User: Here is an antibody Fv and its target, the UPF0235 protein DCR14_18880 from Acidimicrobiales. How does the starting design sit?

Target: MGSTLGPIVVADGANCRVRVRVQPGARRSEVMGVHGDELRVRIASPPVDGRANDALCAFLASVLGVKSREVEVVGGHVSRSKVLRVGASVERVCASLASWIGPDGRSGR

Starting design: VH: QVQLQQSGPGLVKPSGTLSLTCAVSGASSSRPYLLSWVRQSPGRGLEWIGGILSDGRTFYSPSLKSRVTMSVDQPKNQFSLHLTSVTAADTAVYYCARKEGVYDYWGQGTLVTVSS VL: DIQLTQSPSSLSVSVGDRVTITCRASQAIDLFLAWYQQKPGKAPKLLLYAVSSLASGVPSRFSGSGSGTDFTLTISSLQPEDFATYYCQHVYSRWFFGGGTKVEIK

Modelled complex:
């Protein structure tokens, strides 16, 4: 895999969709890296209620530097594999995520 | 407005330790970031030393890893770089640089000369 | 590790000229390329991220293009404040920089 987020972040008009794999119930929210076609994210939220989706959107909005309303779950609402709509360009989202992921052993592992 | 203010001695003796700090002001205490150290010299150009992510993960340049320590004092929002066993080859201008999403902030630079 | 080769290493140009600088990566880096401007005694300043996206406050005379391993920074009509050294950067968890291109007055 090269240094692309191509299958993970795809265009949706002027905005984009982001494929994520979520691990709820963490002590801290973190971007863990990439695996396959998904961004791996841990979320500090109880696993037993629906608040994990709200926490996920808020966390990724802060990572991406967009307002919370610009991040919305649009697929996989009750699944750990989710699709988010993000109100920012593919270019902006990819650049924002670059620092959190890489080919080194710290990301995706 | 995020600002990075560097400090530290500009002269270090050979075999000594280069120590620099980068004080960050105007940043949100909870906003995710990467804080990196970069140095610049005529012979090597711009060279990344390493970085600290806001979640505590660190990355080091493989060529410098054995001599580099980076740390953060969270209450003071101060980042430190230590490079041990320095030689003349470590003479450079040292920068701290911070990324918050697509936003980019750099310290003013510190010339460190390694000389007896 | 990724190596970035810039060309040319320097240019002698006049105000109003169209300036083109290239950056070649040793392997595909897709959108993870940025361009910086640096003036003597100053820190580098971000011009472009994600190949072609202008950073805040950067004039539209700066543009970027390219894909895969080959990338270009263009200044459509050079202004007096544009005499500087320009660097490409692969920006990921690790950072790699090109060797720079000095743009100087003819």
């Amino acid at each position: 895999m090269g240094s692309t987020l191509g299958p993970i972040v795809v265009a949706d008009g002027a905005n984009c969709r982001v494929r994520v794999r979520v691990q709820p119930g963490a002590r801290r929210s973190e971007v863990m890296g990439v695996h396959g076609d998904e961004l791996r994210v841990r979320i500090a939220s109880p696993p037993v209620d629906g608040r994990a989706n709200d926490a996920l959107c808020a966390f990724l909005a802060s990572v991406l530097g967009v307002k919370s309303r610009e991040v919305e779950v649009v697929g996989g609402h009750v699944s750990r594999s989710k699709v988010l709509r993000v109100g920012a360009s593919v270019e902006r989202v990819c650049a924002s995520l670059a620092s959190w992921i890489g080919p080194d052993g710290r990301s995706g592992r | 407005q995020v600002q990075l203010q560097q400090s530290g001695p500009g002269l270090v003796k050979p075999s000594g330790t280069l120590s620099l700090t980068c004080a960050v002001s105007g940043a949100s205490s909870s906003r995710p970031y990467l804080l990196s150290w970069v140095r610049q010299s005529p012979g090597r150009g711009l060279e990344w030393i390493g970085g600290i992510l806001s979640d505590g993960r660190t990355f080091y340049s493989p060529s410098l890893k054995s001599r580099v320590t980076m740390s953060v004092d969270q209450p003071k929002n101060q980042f430190s770089l230590h490079l041990t066993s320095v030689t003349a080859a470590d003479t450079a201008v040292y920068y701290c640089a911070r990324k918050e999403g697509v936003y980019d902030y750099w310290g003013q630079g510190t010339l460190v000369t390694v000389s007896s | 590790d990724i190596q970035l080769t810039q060309s040319p290493s320097s240019l002698s140009v006049s105000v109003g000229d169209r300036v083109t600088i290239t950056c070649r990566a040793s392997q595909a880096i897709d959108l993870f390329l940025a361009w910086y401007q640096q003036k003597p005694g100053k820190a580098p300043k971000l011009l472009l991220y994600a190949v072609s996206s202008l950073a805040s406050g950067v004039p539209s005379r700066f543009s970027g293009s390219g894909s895969g391993t080959d990338f270009t920074l263009t200044i459509s009509s050079l202004q007096p404040e544009d005499f500087a050294t320009y660097y490409c950067q692969h920006v990921y968890s690790r950072w790699f920089f090109g060797g720079g291109t000095k743009v100087e007055i003819k």

Advisor: All structures and outcomes here are computed, and none has been checked by experiment. Numbering is sequential along each chain, rather than by an antibody scheme.

The Fv lies along the target helix running from Glu91 to Ile101. VL covers Glu91, Cys94, Ala95, Ala98 and the following loop. VH meets Arg92, Ser99 and Trp100, and reaches a neighbouring helix at Ser62 and Val63 and a strand at Glu30 and Val31.

User: What does VL p.Tyr92Phe do?

Advisor: This CDR-L3 tyrosine rests against target Ala98, Ile101, Gly102 and Pro103. The modelled interface improves, so the variant becomes the parent sequence. Phenylalanine touches Thr4, Ala98, Ile101 and Gly102. This largely nonpolar patch probably suits a ring with no hydroxyl to bury.

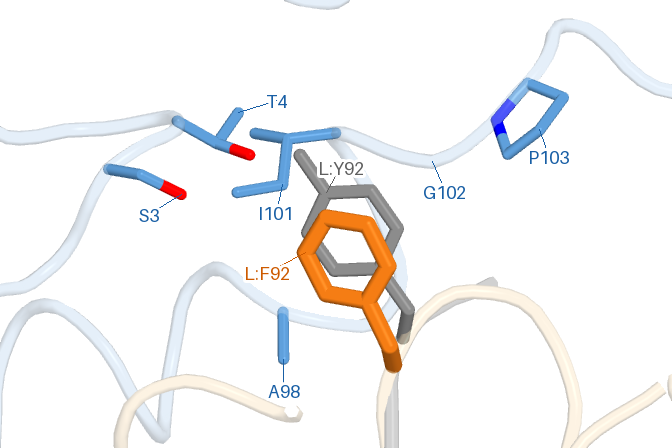
VL p.Tyr92Phe near target Thr4, Ala98, Ile101, Gly102 and Pro103, with the old side chain gray, the new one orange and target residues blue. In every panel, a dashed line is a polar contact in that particular model; only those that persist from model to model count as bonds in the text.

User: And its neighbour, with VL p.Val91Tyr?

Advisor: Val91 only grazes target Ala98. The variant ranks far lower than the parent sequence. No reliable pose emerges, so its contacts are unknown, though a large ring may not fit so near the helix.

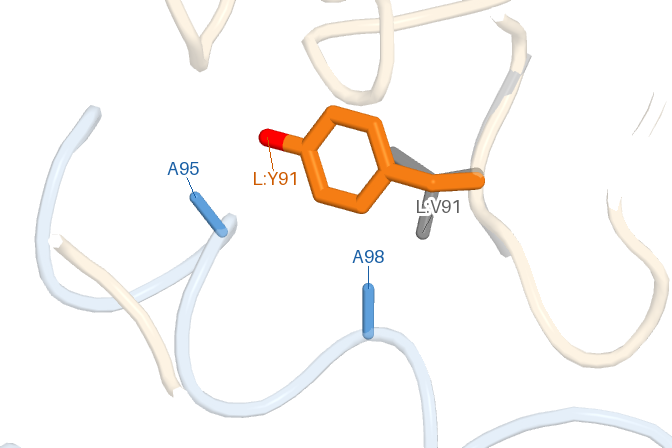
VL p.Val91Tyr, overlaid on the parent pose, near target Ala95 and Ala98.

User: How does VL p.Leu31Ile fare?

Advisor: Leu31, in CDR-L1, contacts target Glu91 and Cys94. Computed binding is essentially unchanged, and leucine stays. Isoleucine keeps Cys94 but not Glu91, suggesting that the nonpolar contact with Cys94 matters more.

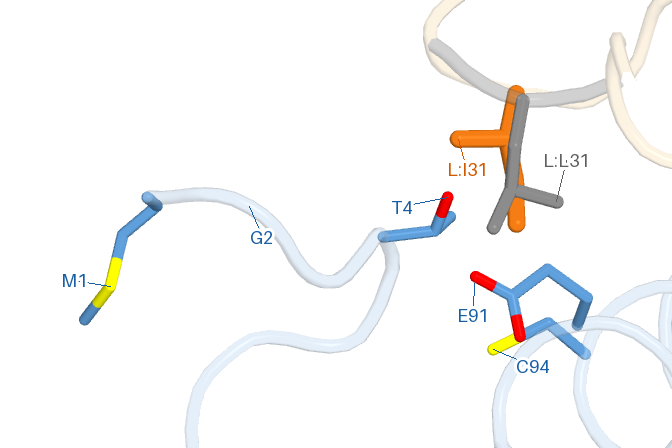
VL p.Leu31Ile near target Glu91 and Cys94.

User: What about VH p.Arg57Val?

Advisor: This CDR-H2 arginine hydrogen-bonds to the backbone of target Val31. Computed binding goes down sharply, and the substitution is dropped. The prediction settles on no dependable pose. Valine has neither arginine's reach nor its side-chain donors, so an anchor is probably lost.

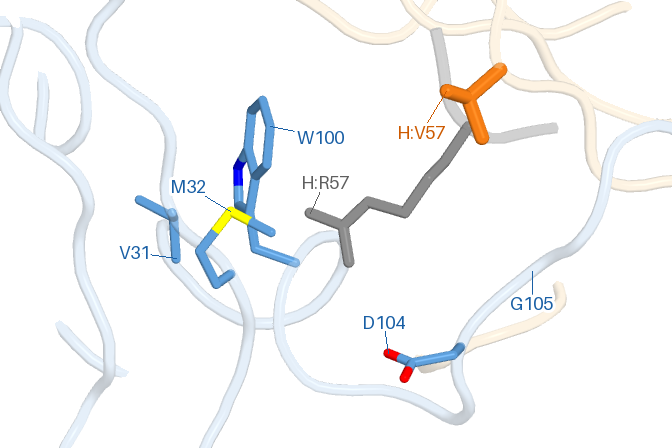
VH p.Arg57Val, overlaid on the parent pose, near target Val31, Trp100 and Gly105.

User: What happens with VL p.Ala50Ile?

Advisor: Ala50, in CDR-L2, sits against target Glu91. The substitution is predicted to destabilize the complex greatly, so alanine stays. Isoleucine adds Cys94 and Ala95, and VH Arg57 picks up Ser107, but VL Leu31 loses Cys94 and VL Ser93 loses Gly102. The extra bulk seems to displace neighbouring contacts.

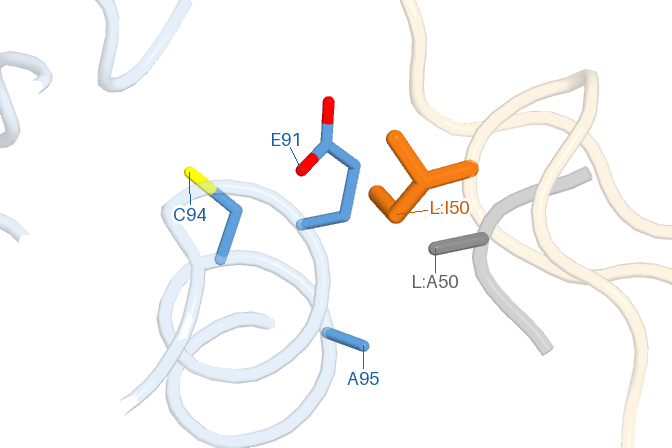
VL p.Ala50Ile near target Glu91, Cys94 and Ala95.

User: And VH p.Leu34Arg?

Advisor: Leu34, in CDR-H1, leans on target Ser99. This variant ranks lower and is set aside. Arginine hydrogen-bonds to the Ser99 backbone, while VH Leu53 loses its contact with that serine. The bond may not repay the disturbed packing and the cost of confining a charge.

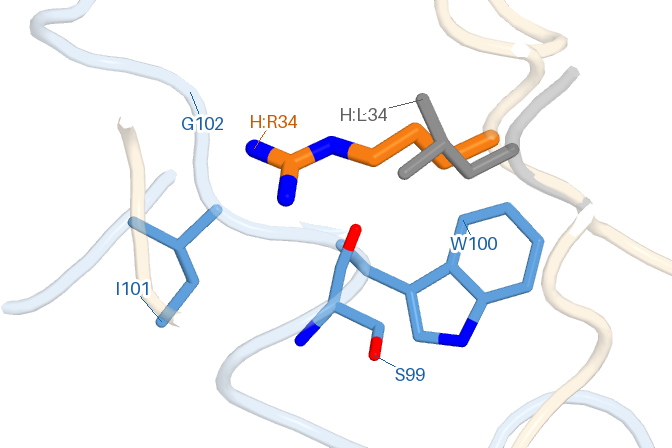
VH p.Leu34Arg near target Ser99 and Trp100.

User: How about VH p.Asp55Val?

Advisor: Asp55, in CDR-H2, lies against target Glu30, close to a like charge. The modelled interface deteriorates, so aspartate remains. Valine still touches Glu30 and removes the repulsion, but VH Arg57 loses its bond to target Val31. Aspartate may help shape the loop or position that arginine.

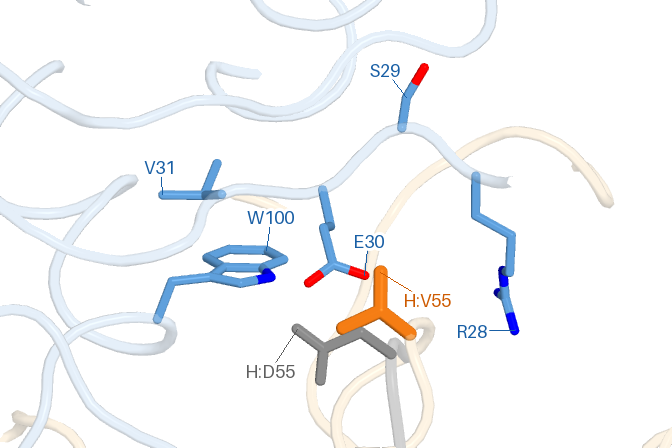
VH p.Asp55Val near target Arg28, Glu30, Val31 and Trp100.

User: What does VH p.Leu53Phe do in the same loop?

Advisor: Leu53 nestles against target Ser99 and Trp100. Computed binding goes down steeply, and leucine is retained. Phenylalanine touches Trp100 but loses Ser99, perhaps because a rigid, flat ring cannot follow the surface between them.

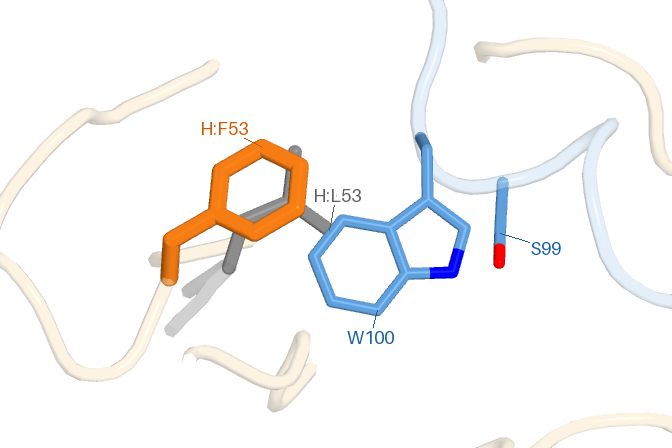
VH p.Leu53Phe beside target Ser99 and Trp100.

User: And VH p.Pro32Ala?

Advisor: Pro32, in CDR-H1, contacts target Phe59, Ser62, Val63 and Trp100. The substitution is predicted to stabilize the complex and joins VL p.Tyr92Phe in the parent sequence.

Alanine keeps Ser62, Val63 and Trp100, and its backbone hydrogen-bonds to Ser62, as does that of VH Ser30. VH Asp55 gains Trp100 and VH Arg57 gains Gly105, while VH Leu34 loses Ser99. Replacing proline frees a backbone NH and relaxes the loop, which likely lets it settle against the helix.

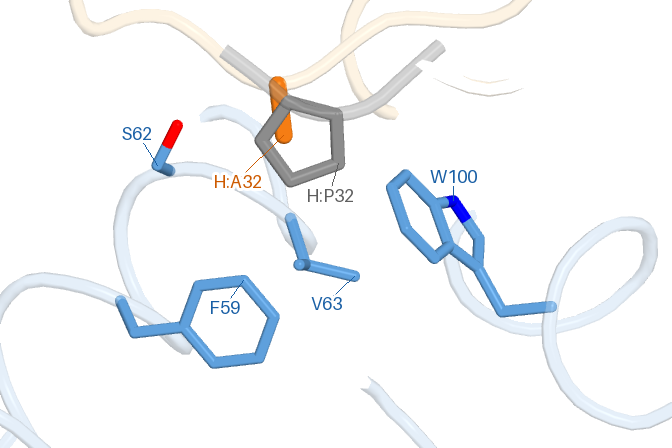
VH p.Pro32Ala near target Phe59, Ser62, Val63 and Trp100.

User: What does VL p.Val91Tyr do on this parent sequence?

Advisor: Val91 here brushes target Ala98 and Ser99. The variant again ranks far lower and is discarded. Tyrosine presses on Ala95 and Ala98, and the pose shifts. New contacts form, including a backbone bond between VL Ser93 and target Ala98, but VH Arg57 loses Gly105 and Arg106, and VH Phe59 loses Asp104. Both attempts suggest too little room for the ring.

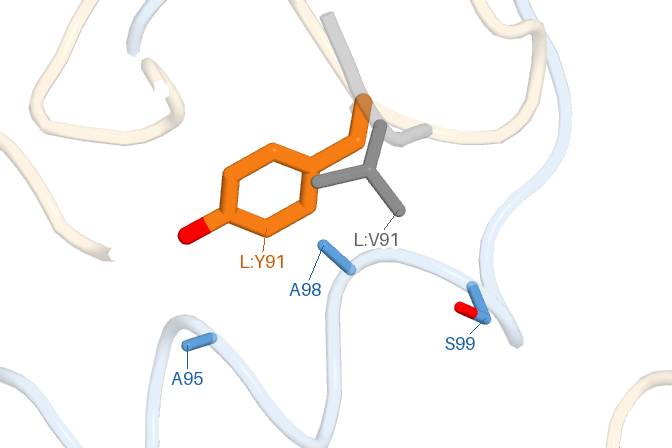
VL p.Val91Tyr near target Ala95, Ala98 and Ser99.

User: How does VL p.Arg94Leu compare?

Advisor: This CDR-L3 arginine forms a salt bridge with target Asp104. The variant ranks about level with the parent sequence, which stays. Leucine makes no lasting target contact, so the bridge apparently adds little, as is common for charge pairs exposed to water.

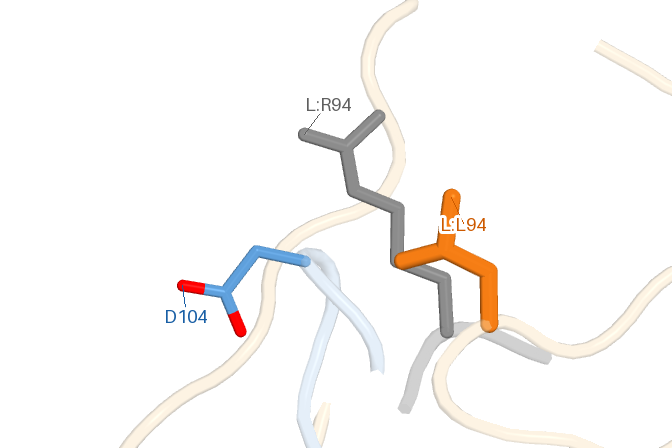
VL p.Arg94Leu near target Asp104.

User: What about VL p.Phe32Tyr?

Advisor: Phe32, in CDR-L1, lies on target Ala98. Computed binding goes down, so phenylalanine stays. Tyrosine also reaches Cys94, VL Leu31 gains Glu91 and VH Leu34 regains Ser99. However, VH Arg57 and VH Phe59 lose contacts along target Asp104 to Arg106. The hydroxyl may nudge the Fv away from that loop.

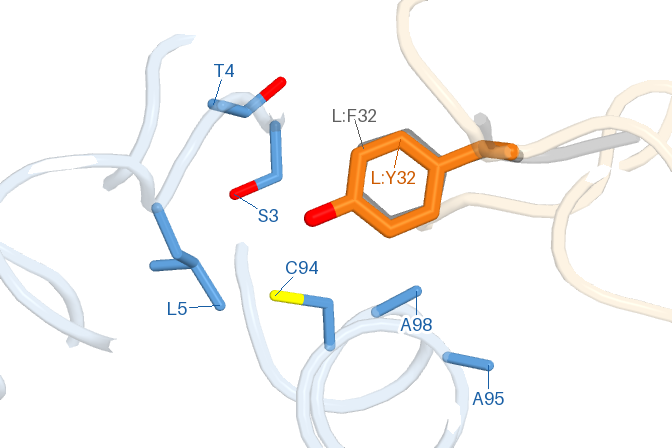
VL p.Phe32Tyr near target Cys94, Ala95 and Ala98.

User: And VH p.Ser30Asp?

Advisor: Ser30, in CDR-H1, hydrogen-bonds to target Ser62 through its backbone. The modelled interface holds steady, and serine is kept. Aspartate makes the same bond, which presumably depends little on the side chain.

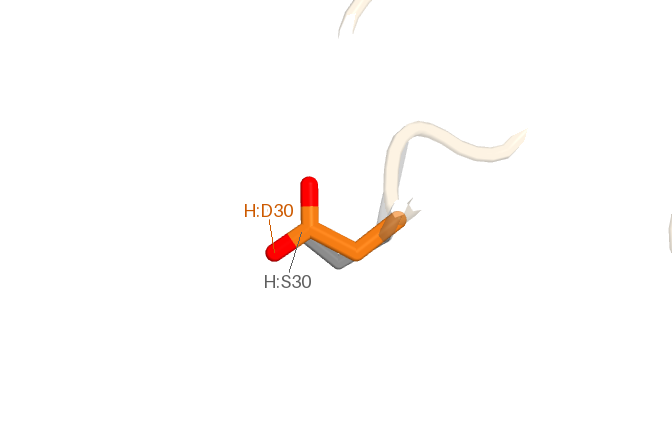
VH p.Ser30Asp, with no target residue near enough to draw.

User: What comes of VL p.Ser93Gly?

Advisor: Ser93, in CDR-L3, touches target Gly102. Computed binding hardly moves, leaving the parent sequence in place. Glycine forms a backbone-to-backbone bond with Ala98, VL Val91 packs against Ala98 and VL Phe32 reaches Leu5. Meanwhile VL Phe92 loses Ala98 and its backbone bond to Ser99. The gains and losses seem to cancel.

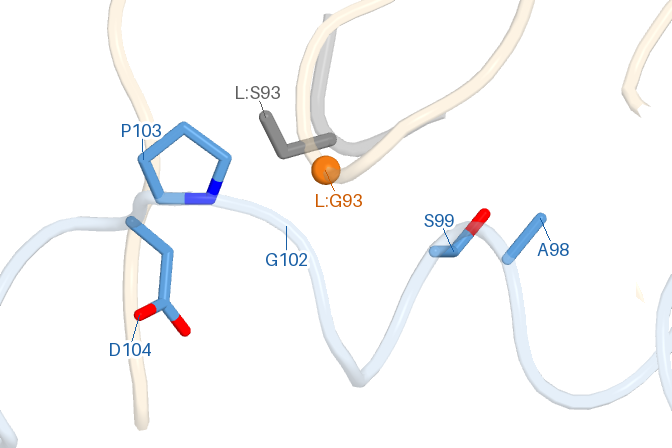
VL p.Ser93Gly near target Ala98, Ser99 and Gly102.

User: How about VH p.Asp104Glu?

Advisor: This CDR-H3 aspartate has no persistent contact with the target. The ranking is much the same, and the substitution is not carried forward. Glutamate also stays clear of the target and keeps the charge, which probably explains the tie.

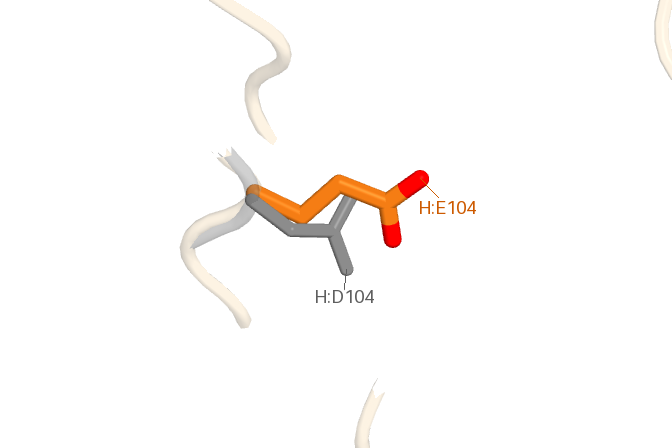
VH p.Asp104Glu, with no target residue near enough to draw.

User: What does VH p.Leu53Ile do?

Advisor: Leu53 still sits against target Ser99 and Trp100. The modelled interface deteriorates severely, so leucine stays. Like phenylalanine, isoleucine holds only Trp100. VH Arg57 also loses Gly105, VH Phe59 loses Asp104, and VL Phe92 loses its bond to Ser99. Isoleucine is leucine's size but branches nearer the backbone, so shape appears decisive here.

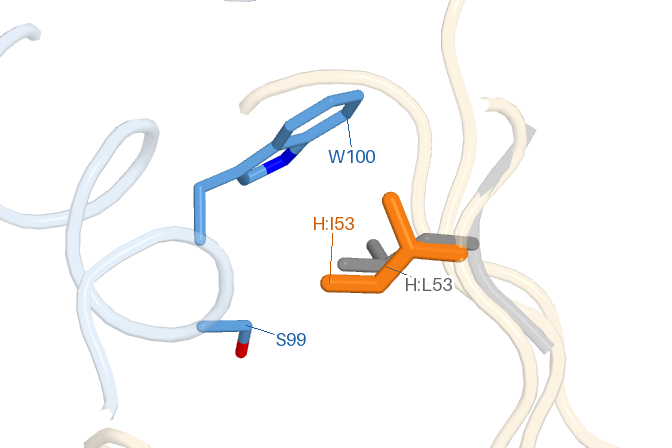
VH p.Leu53Ile beside target Ser99 and Trp100.

User: And VL p.Leu31Lys?

Advisor: Leu31 rests on target Cys94. This substitution is predicted to destabilize the complex and is not kept. Lysine touches Met1 instead, while VH Arg57 loses Arg106, VH Phe59 loses Gly105 and VL Phe92 loses its Ser99 bond. Since isoleucine is tolerated, the site probably prefers a nonpolar side chain that stays on Cys94.

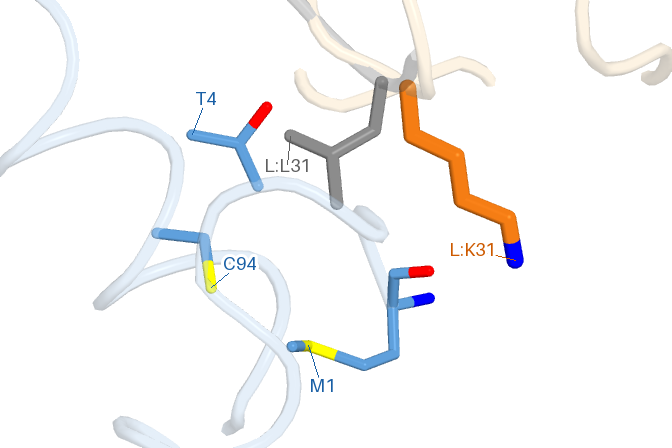
VL p.Leu31Lys near target Met1, Thr4 and Cys94.

User: Which design comes out best overall?

Advisor: The one carrying VL p.Tyr92Phe and VH p.Pro32Ala. It ranks far higher than the starting design, and its interface is predicted with confidence.

Final design: VH: QVQLQQSGPGLVKPSGTLSLTCAVSGASSSRAYLLSWVRQSPGRGLEWIGGILSDGRTFYSPSLKSRVTMSVDQPKNQFSLHLTSVTAADTAVYYCARKEGVYDYWGQGTLVTVSS VL: DIQLTQSPSSLSVSVGDRVTITCRASQAIDLFLAWYQQKPGKAPKLLLYAVSSLASGVPSRFSGSGSGTDFTLTISSLQPEDFATYYCQHVFSRWFFGGGTKVEIK

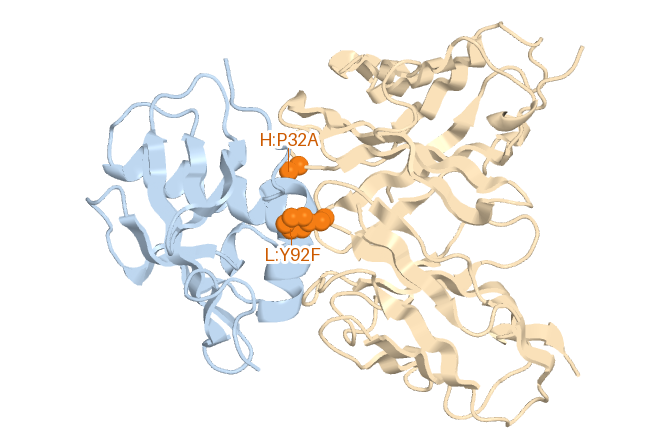
The final complex, with the target pale blue, the binder pale orange and the side chains that differ from the start as orange spheres.

User: So what does this target want from a binder?

Advisor: The predictions favor closely fitted nonpolar side chains along the target's Glu91 to Ile101 helix. That means phenylalanine rather than tyrosine at VL 32 and VL 92, leucine or isoleucine at VL 31 against Cys94, and specifically leucine at VH 53 against Ser99 and Trp100. Small residues suit VL 50 and VL 91.

Hydrogen bonds appear to secure the flanks. Alanine at VH 32 lets the CDR-H1 backbone engage target Ser62. VH Arg57 reaches the backbones of Val31 and Trp100, perhaps supported by VH Asp55 despite the nearby like charge. VH 30, VH 104, VL 93 and VL 94 tolerate the substitutions tried, without gain.

The predictions argue against extra bulk facing the helix, positive charge at VH 34 or VL 31, and valine at VH 55 or VH 57. Added local contacts are a poor guide when they cost packing elsewhere, particularly that of CDR-H2 on target Asp104 to Arg106.